A tryptophan on a strand of the target, a GIY-YIG domain-containing protein from Bacillota, marked the site addressed by this antibody Fv. Around it lay loops and helices bearing aromatic and charged side chains. All structures and binding effects described here were computed, and none was measured in a laboratory.

Target sequence: MRIFFFLGASGLFYVYIVECKDGTLYTGWTVDIEKRLTAHNRGKGAKYTRSRFPVVLKYLEQVASKPEAFQREYSIKQLTREQKYQLIAQSKSDQLT

Starting antibody: VH: EVQLVQSGAEVKKPGSSVKVSCKASGYTFTDYLMSWVRQAPGQGLEWMGEIYAGSDRTYYAQKFQGRVTITADESTSTAYMELSSLRSEDTAVYYCARIDGYESYGLDYWGQGTLVTVSS VL: NFMLTQPHSVSESPGKTVTISCTRSSGKISPGGLQWYQQRPGSAPTTVIYRAKELASGVPDRFSGSIDSSSNSASLTISGLKTEDEADYYCQSLGDGSNSDVFGGGTKLTVL

Predicted starting complex, target first:
Amino acid sequence: MRIFFFLGASGLFYVYIVECKDGTLYTGWTVDIEKRLTAHNRGKGAKYTRSRFPVVLKYLEQVASKPEAFQREYSIKQLTREQKYQLIAQSKSDQLT
Amino acid sequence: EVQLVQSGAEVKKPGSSVKVSCKASGYTFTDYLMSWVRQAPGQGLEWMGEIYAGSDRTYYAQKFQGRVTITADESTSTAYMELSSLRSEDTAVYYCARIDGYESYGLDYWGQGTLVTVSS
Amino acid sequence: NFMLTQPHSVSESPGKTVTISCTRSSGKISPGGLQWYQQRPGSAPTTVIYRAKELASGVPDRFSGSIDSSSNSASLTISGLKTEDEADYYCQSLGDGSNSDVFGGGTKLTVL
């Protein structure tokens, strides 16, 4: 069971979508979205984004645990491009920025 | 090249503490989680906890809650695991391992291991 | 909480194929967080398969991974066995709740 700081502190995980330089979308998860975006934009991110930076954050969702982050990221990766943009559009009423 | 280099073997008495270091190189230390896993002699792998070095956020296995403290020093790219109130069953090889949060999402690079022997 | 059960040991001759199973005791096995590690005697583990099926960098393509939903298990298959494949093999899955990672008990592969 992965809720170690659940008993003593809140663990924060984020699932996100970025739009790459070429207009394609990349989905990932992180514990620190600002540092993760910096890594992508310095060309130090995933293989997919290293040749496609800079990237722009389009979607951000907080989840409570690493397993939930993995499961959510996996399910979002199964969506079509159009379905991802519908998710992005719906989230604008709840944006963190 | 990614490398994780751990501190040397230690012999400890019951009731004491041990602090194992793991120096990372070849990647941006603050972008990855670092996991700690131990292996008692002749036994399997046991997850202890992890830290996101960029934010000092830590996550511990319930078995070790209250006894383990995982820290990171960004300036030296070094993670630490401290285990207190040592008992003979804590005799094990302690590994640090990087969690790949981009591709594999598993433990993609491991340190060489640090043998901690707890004996009276 | 769940367990990942592996056979204690398997053996096979050079050139043959071996399959090592990893069965999840409760909850559905999922490829998204499932890894296989190889550990040679005296050495740290190294990744051979990630996401149940993906070959890690530098690992020979005679290693492969699969999922069988009906038995709620993952398998590591090594074809064309070589003596250098003799090692302990561990599956690992993401935990459910406070434990981030669950490891299988490990399988000792002997190449005779």

Binder residues carry H: for the heavy chain or L: for the light chain, while target residues, such as that tryptophan, Trp29, have no prefix. Numbering is sequential along each chain and follows no antibody scheme. Each round made one swap in the current lead, initially the starting antibody, and only improvements were carried forward.

Round 1 tried H:Y102W in CDR-H3. The tyrosine lay against Arg36, His40, Gly45 and Ala46, hydrogen-bonding to Arg36 and, through its backbone, to Tyr26. The variant was predicted to bind about as tightly as the current lead. In a shifted pose, tryptophan added Ala39 to the packing but made neither hydrogen bond, so extra surface may have offset the lost polar contacts.

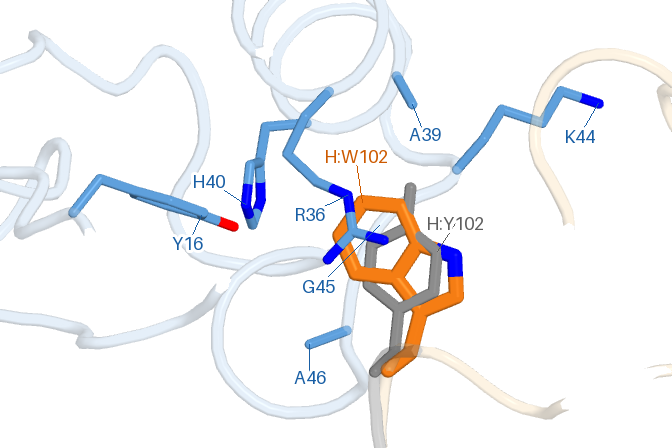
H:Y102W, with the old side chain gray, the new one orange, and target residues including Arg36, Ala39 and His40 blue. Throughout, dashed lines are the polar contacts of just the one model drawn; the text follows the consensus of the predictions, so the two can differ.

Round 2 tested H:R57F in CDR-H2, where arginine touched Leu12 and hydrogen-bonded to the backbones of Leu12 and Val31. The swap was expected to leave affinity intact. Phenylalanine rested on Gly11 and Phe13 instead, suggesting that ring packing could stand in for those bonds.

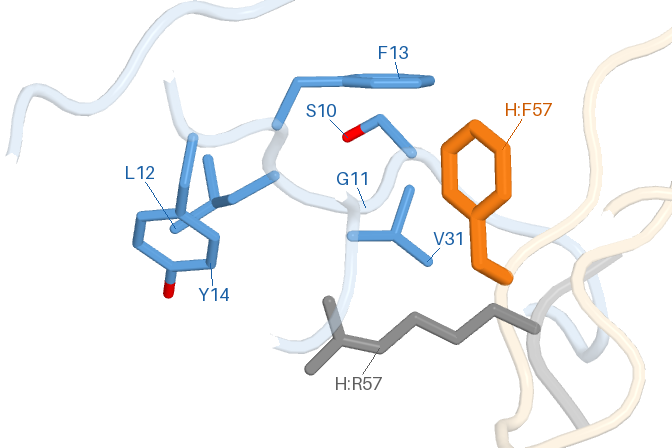
H:R57F beside the target's Gly11, Leu12, Phe13 and Val31.

Round 3 brought L:S100Y to CDR-L3, replacing a serine that only grazed Lys66. Predicted affinity stood far above that of the current lead, and the swap was kept. Tyrosine packed against Phe13, Lys66 and Pro67. Its broad ring probably filled space that serine could not span, meeting an aromatic ring, a proline and the hydrocarbon stem of a lysine.

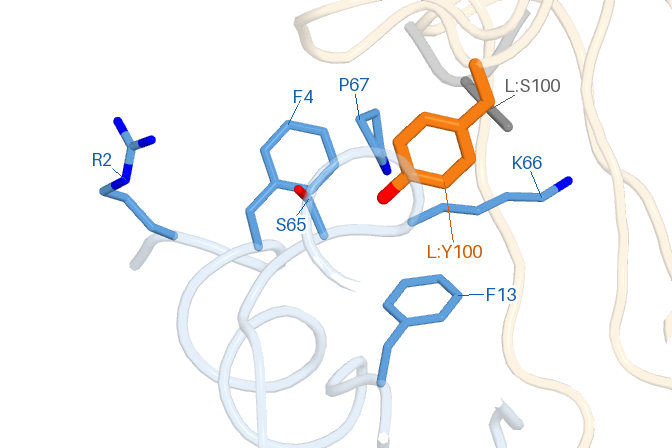
L:S100Y with the target's Phe13, Ser65, Lys66 and Pro67.

Round 4 tried H:E103Y in CDR-H3. The glutamate lay along Ala46 and Lys47 and hydrogen-bonded to the Lys47 backbone. This variant was predicted to bind far less tightly than the current lead. It could not be placed reliably on the target, so its contacts were unknown. A carboxylate is a good acceptor for a backbone amide, and a bulky phenol may have been unable to take over that role.

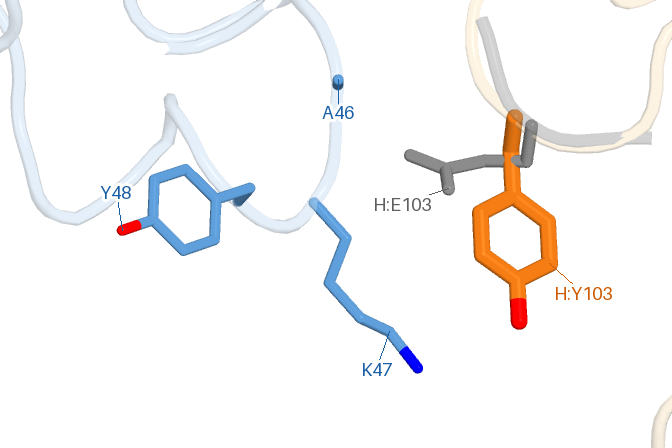
H:E103Y laid onto the earlier design's pose, near Ala46, Lys47 and Tyr48.

Round 5 made H:L33I in CDR-H1, where leucine sat against Trp29 and Val31. The swap was expected to lower affinity. Isoleucine hardly reached Trp29 and no longer met Val31. These side chains are the same size, but isoleucine branches nearer the backbone, so shape was the likely cause.

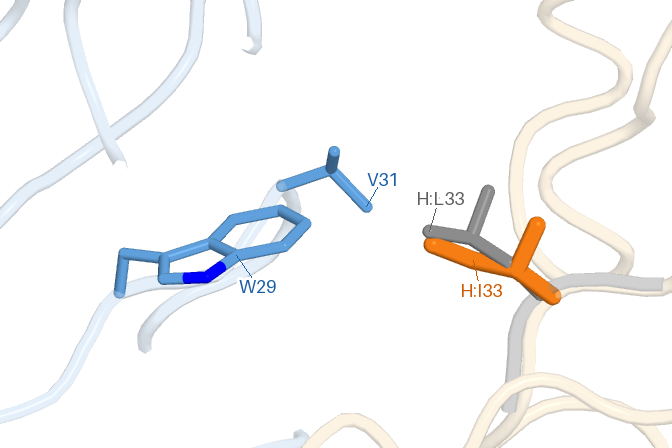
H:L33I next to the target's Trp29 and Val31.

Round 6 tested H:G54L in CDR-H2, at a glycine in slight contact with Lys35. Computed affinity fell far below that of the current lead. Leucine packed against Lys35 and formed a backbone hydrogen bond to it, but the pose moved, and the backbone bonds from H:Gly101 to Arg36 and H:Tyr102 to Tyr26 disappeared. Making room for leucine apparently cost more than the new contacts returned.

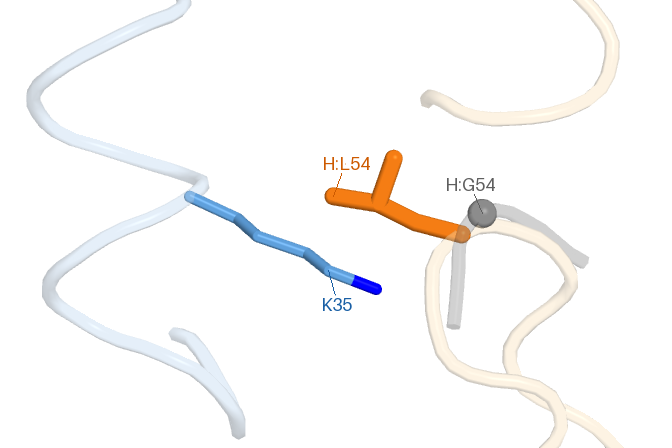
H:G54L near Lys35, with the old binder laid onto the new pose.

Round 7 introduced L:L94F in CDR-L3, where leucine touched Lys66 and Phe70. The variant was modelled as binding less tightly than the current lead. Phenylalanine retained Phe70 but lost Lys66, perhaps because a flat, rigid ring fitted this stretch of helix less well than a branched chain.

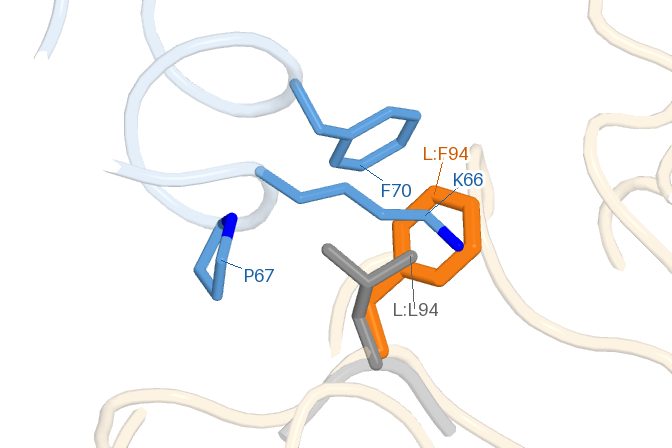
L:L94F with the target's Lys66, Pro67 and Phe70.

Round 8 made L:Y100D, replacing the tyrosine that lay against Phe13, Lys66 and Pro67. The swap was expected to reduce affinity. Aspartate found no lasting contact, despite the positive Lys66 nearby, although neighbouring L:Asn99 picked up Phe13 and the Lys66 backbone. Taken with the original serine, this suggested that the position needed a large packing surface that short polar side chains lacked.

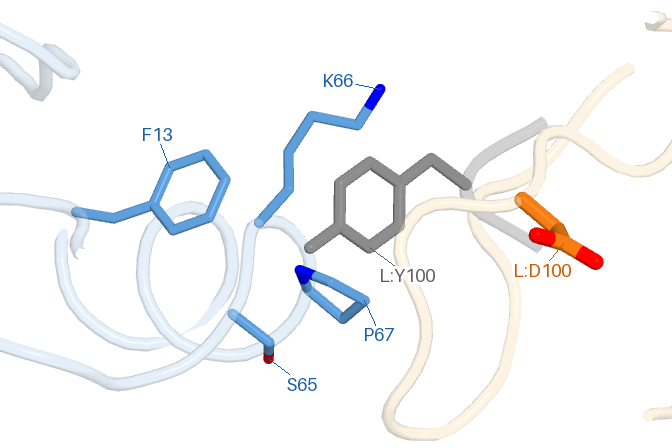
L:Y100D beside Phe13, Ser65, Lys66 and Pro67.

Round 9 tried H:Y105I in CDR-H3. The tyrosine contacted Trp29, Phe70 and Glu73 and hydrogen-bonded to that glutamate. Predicted affinity stayed about level with that of the current lead. Isoleucine had no stable partner, but H:Thr30 gained a hydrogen bond to Lys35 and H:Asp31 a salt bridge with Arg36. These gains elsewhere may have covered the loss.

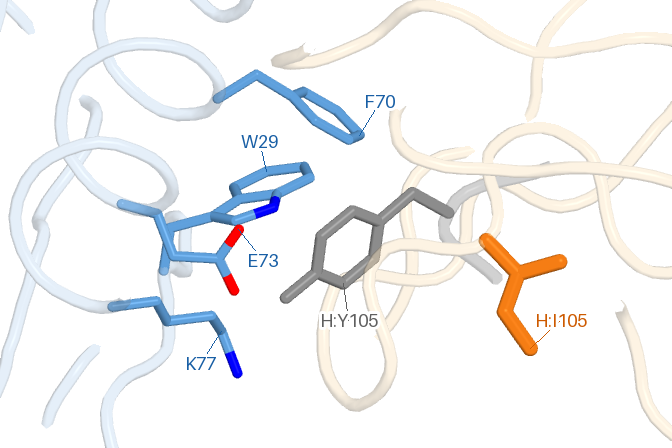
H:Y105I with Trp29, Phe70, Glu73 and Lys77.

Round 10 tested L:G32P in CDR-L1, where glycine merely brushed Phe70. The variant was predicted to bind more tightly than the current lead and took its place. Proline settled against Gln71 and Tyr74, and the pose shifted, bringing H:Leu33 and H:Glu50 against Lys66. Proline probably supplied packing surface and stiffened the loop. The backbone bonds lost in round 6 were lost here too, so their loss alone could not explain that earlier result.

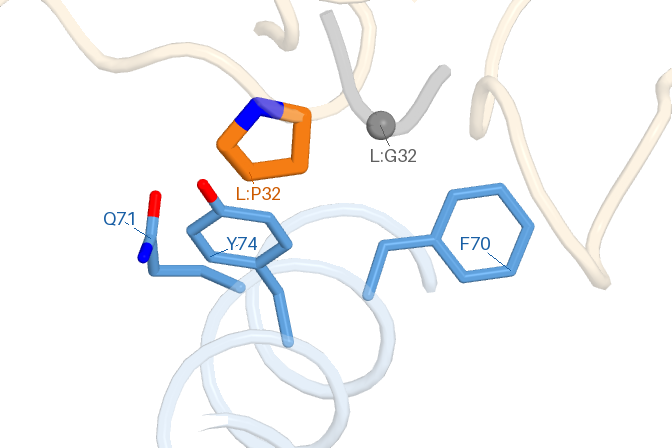
L:G32P beside the target's Phe70, Gln71 and Tyr74.

Round 11 made L:G95E in CDR-L3, at a glycine that scarcely met Pro67. Modelled affinity stood far below that of the current lead. Glutamate made no better contact, while the pose moved and L:Tyr100 came away from Phe13 and Ser65. The loop may have needed glycine's small size or backbone freedom to hold its shape.

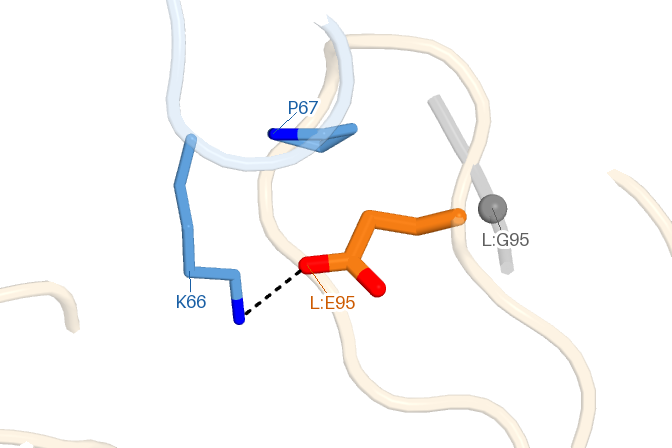
L:G95E near the target's Lys66 and Pro67.

Round 12 tried H:R57E. The arginine now touched Ala9 and Val31 and hydrogen-bonded to the Val31 backbone. This charge reversal was expected to leave affinity essentially unchanged. Glutamate leaned on Ser10 and bonded to the Gly11 backbone. As with phenylalanine earlier, this target loop seemed to offer alternative contacts to very different side chains.

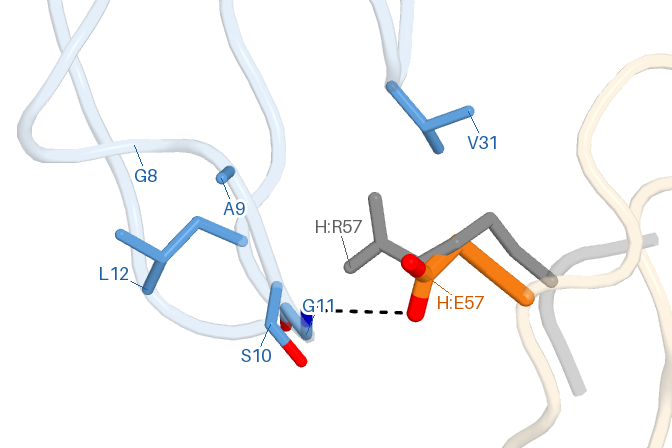
H:R57E with Ala9, Ser10, Gly11 and Val31.

Round 13 introduced H:Y59S in CDR-H2, where tyrosine rested on Gly11 and Phe13. Computed affinity remained roughly level with that of the current lead. Serine only skimmed Phe13, and L:Tyr100 also lost that residue, while H:Arg57 gained a bond to the Leu12 backbone. The contacts did not clearly explain why the lost packing was tolerated.

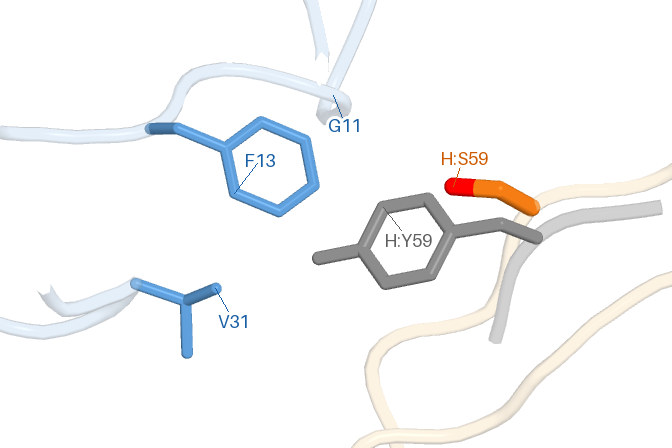
H:Y59S beside Gly11, Phe13 and Val31.

Round 14 tested L:D101E in CDR-L3, at an aspartate salt-bridged to Lys66. The variant was predicted to bind about as tightly as the current lead. Glutamate preserved the bridge, presumably because the flexible lysine could accommodate either length of acid.

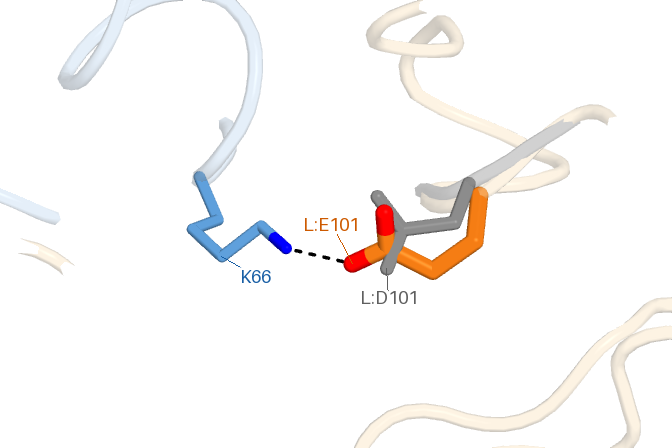
L:D101E with the target's Lys66.

Round 15 made H:I99D in CDR-H3, where isoleucine packed against Phe70. The swap was expected to lower affinity. Aspartate formed a salt bridge with Lys66 but gave up Phe70, as did H:Tyr105, and H:Leu33 parted from Trp29 and Lys66. Stripping water from a charge is costly in hydrophobic surroundings, and the bridge probably could not repay both that and the lost packing.

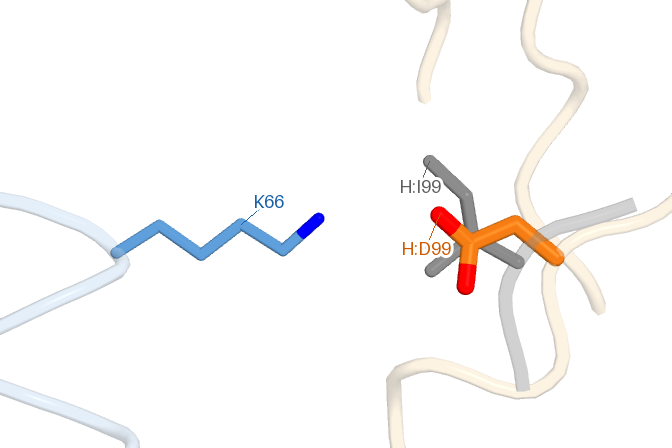
H:I99D near Lys66, with the old binder laid onto the new pose.

Round 16 tried H:S55R in CDR-H2, where serine made only glancing contact with Val31 and Lys35. Predicted affinity stood above that of the current lead, and the swap was kept. Arginine lay against Asp32 and formed a salt bridge with it. The pose shifted, with H:Tyr52 regaining Asp32 and H:Ile99 leaving Phe70. The likely benefit was a long, positive side chain reaching an acid that serine could not.

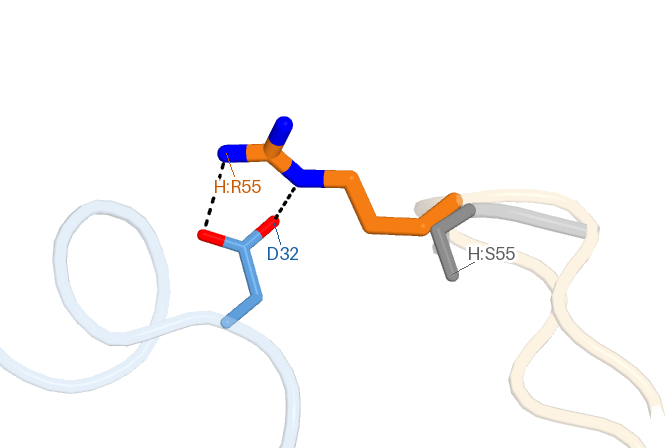
H:S55R near Asp32, with the old binder laid onto the new pose.

The best design overall combined L:S100Y, L:G32P and H:S55R. It was predicted to bind far more tightly than the starting antibody, and its interface was modelled with confidence.

Final antibody: VH: EVQLVQSGAEVKKPGSSVKVSCKASGYTFTDYLMSWVRQAPGQGLEWMGEIYAGRDRTYYAQKFQGRVTITADESTSTAYMELSSLRSEDTAVYYCARIDGYESYGLDYWGQGTLVTVSS VL: NFMLTQPHSVSESPGKTVTISCTRSSGKISPPGLQWYQQRPGSAPTTVIYRAKELASGVPDRFSGSIDSSSNSASLTISGLKTEDEADYYCQSLGDGSNYDVFGGGTKLTVL

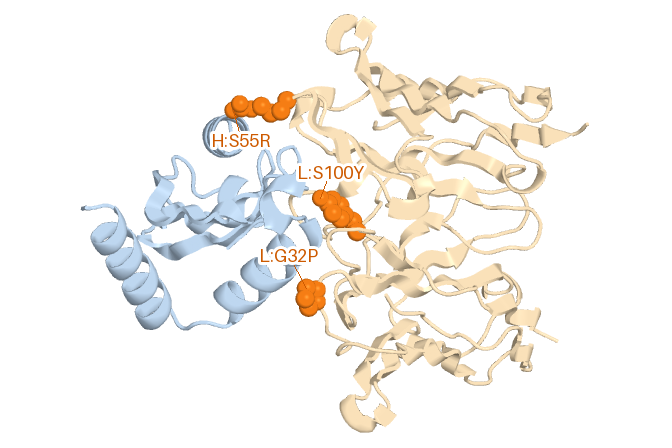
The whole final complex, with the target pale blue, the binder pale orange and the side chains changed from the start as orange spheres.

For this target, the predictions favored adding matched chemistry where small residues had fallen short: a large aromatic at L:100 against Phe13, Lys66 and Pro67, a proline at L:32 against Phe70, Gln71 and Tyr74, and an arginine at H:55 opposite Asp32. They also favored keeping leucine at H:33 and isoleucine at H:99 over Trp29, leucine at L:94 on Phe70, and glutamate at H:103 for the Lys47 backbone. Acids at H:50 and L:101 paired with Lys66, and either acid served at L:101. Tyrosine or tryptophan suited H:102 beside Arg36, while H:57, H:59 and H:105 tolerated the swaps tried.

The predictions disfavored replacing the glycines at H:54 and L:95 with the larger residues tested, reshaping the fitted leucines, putting tyrosine at H:103, and trading packing at H:99 or L:100 for a negative charge, even with Lys66 close by.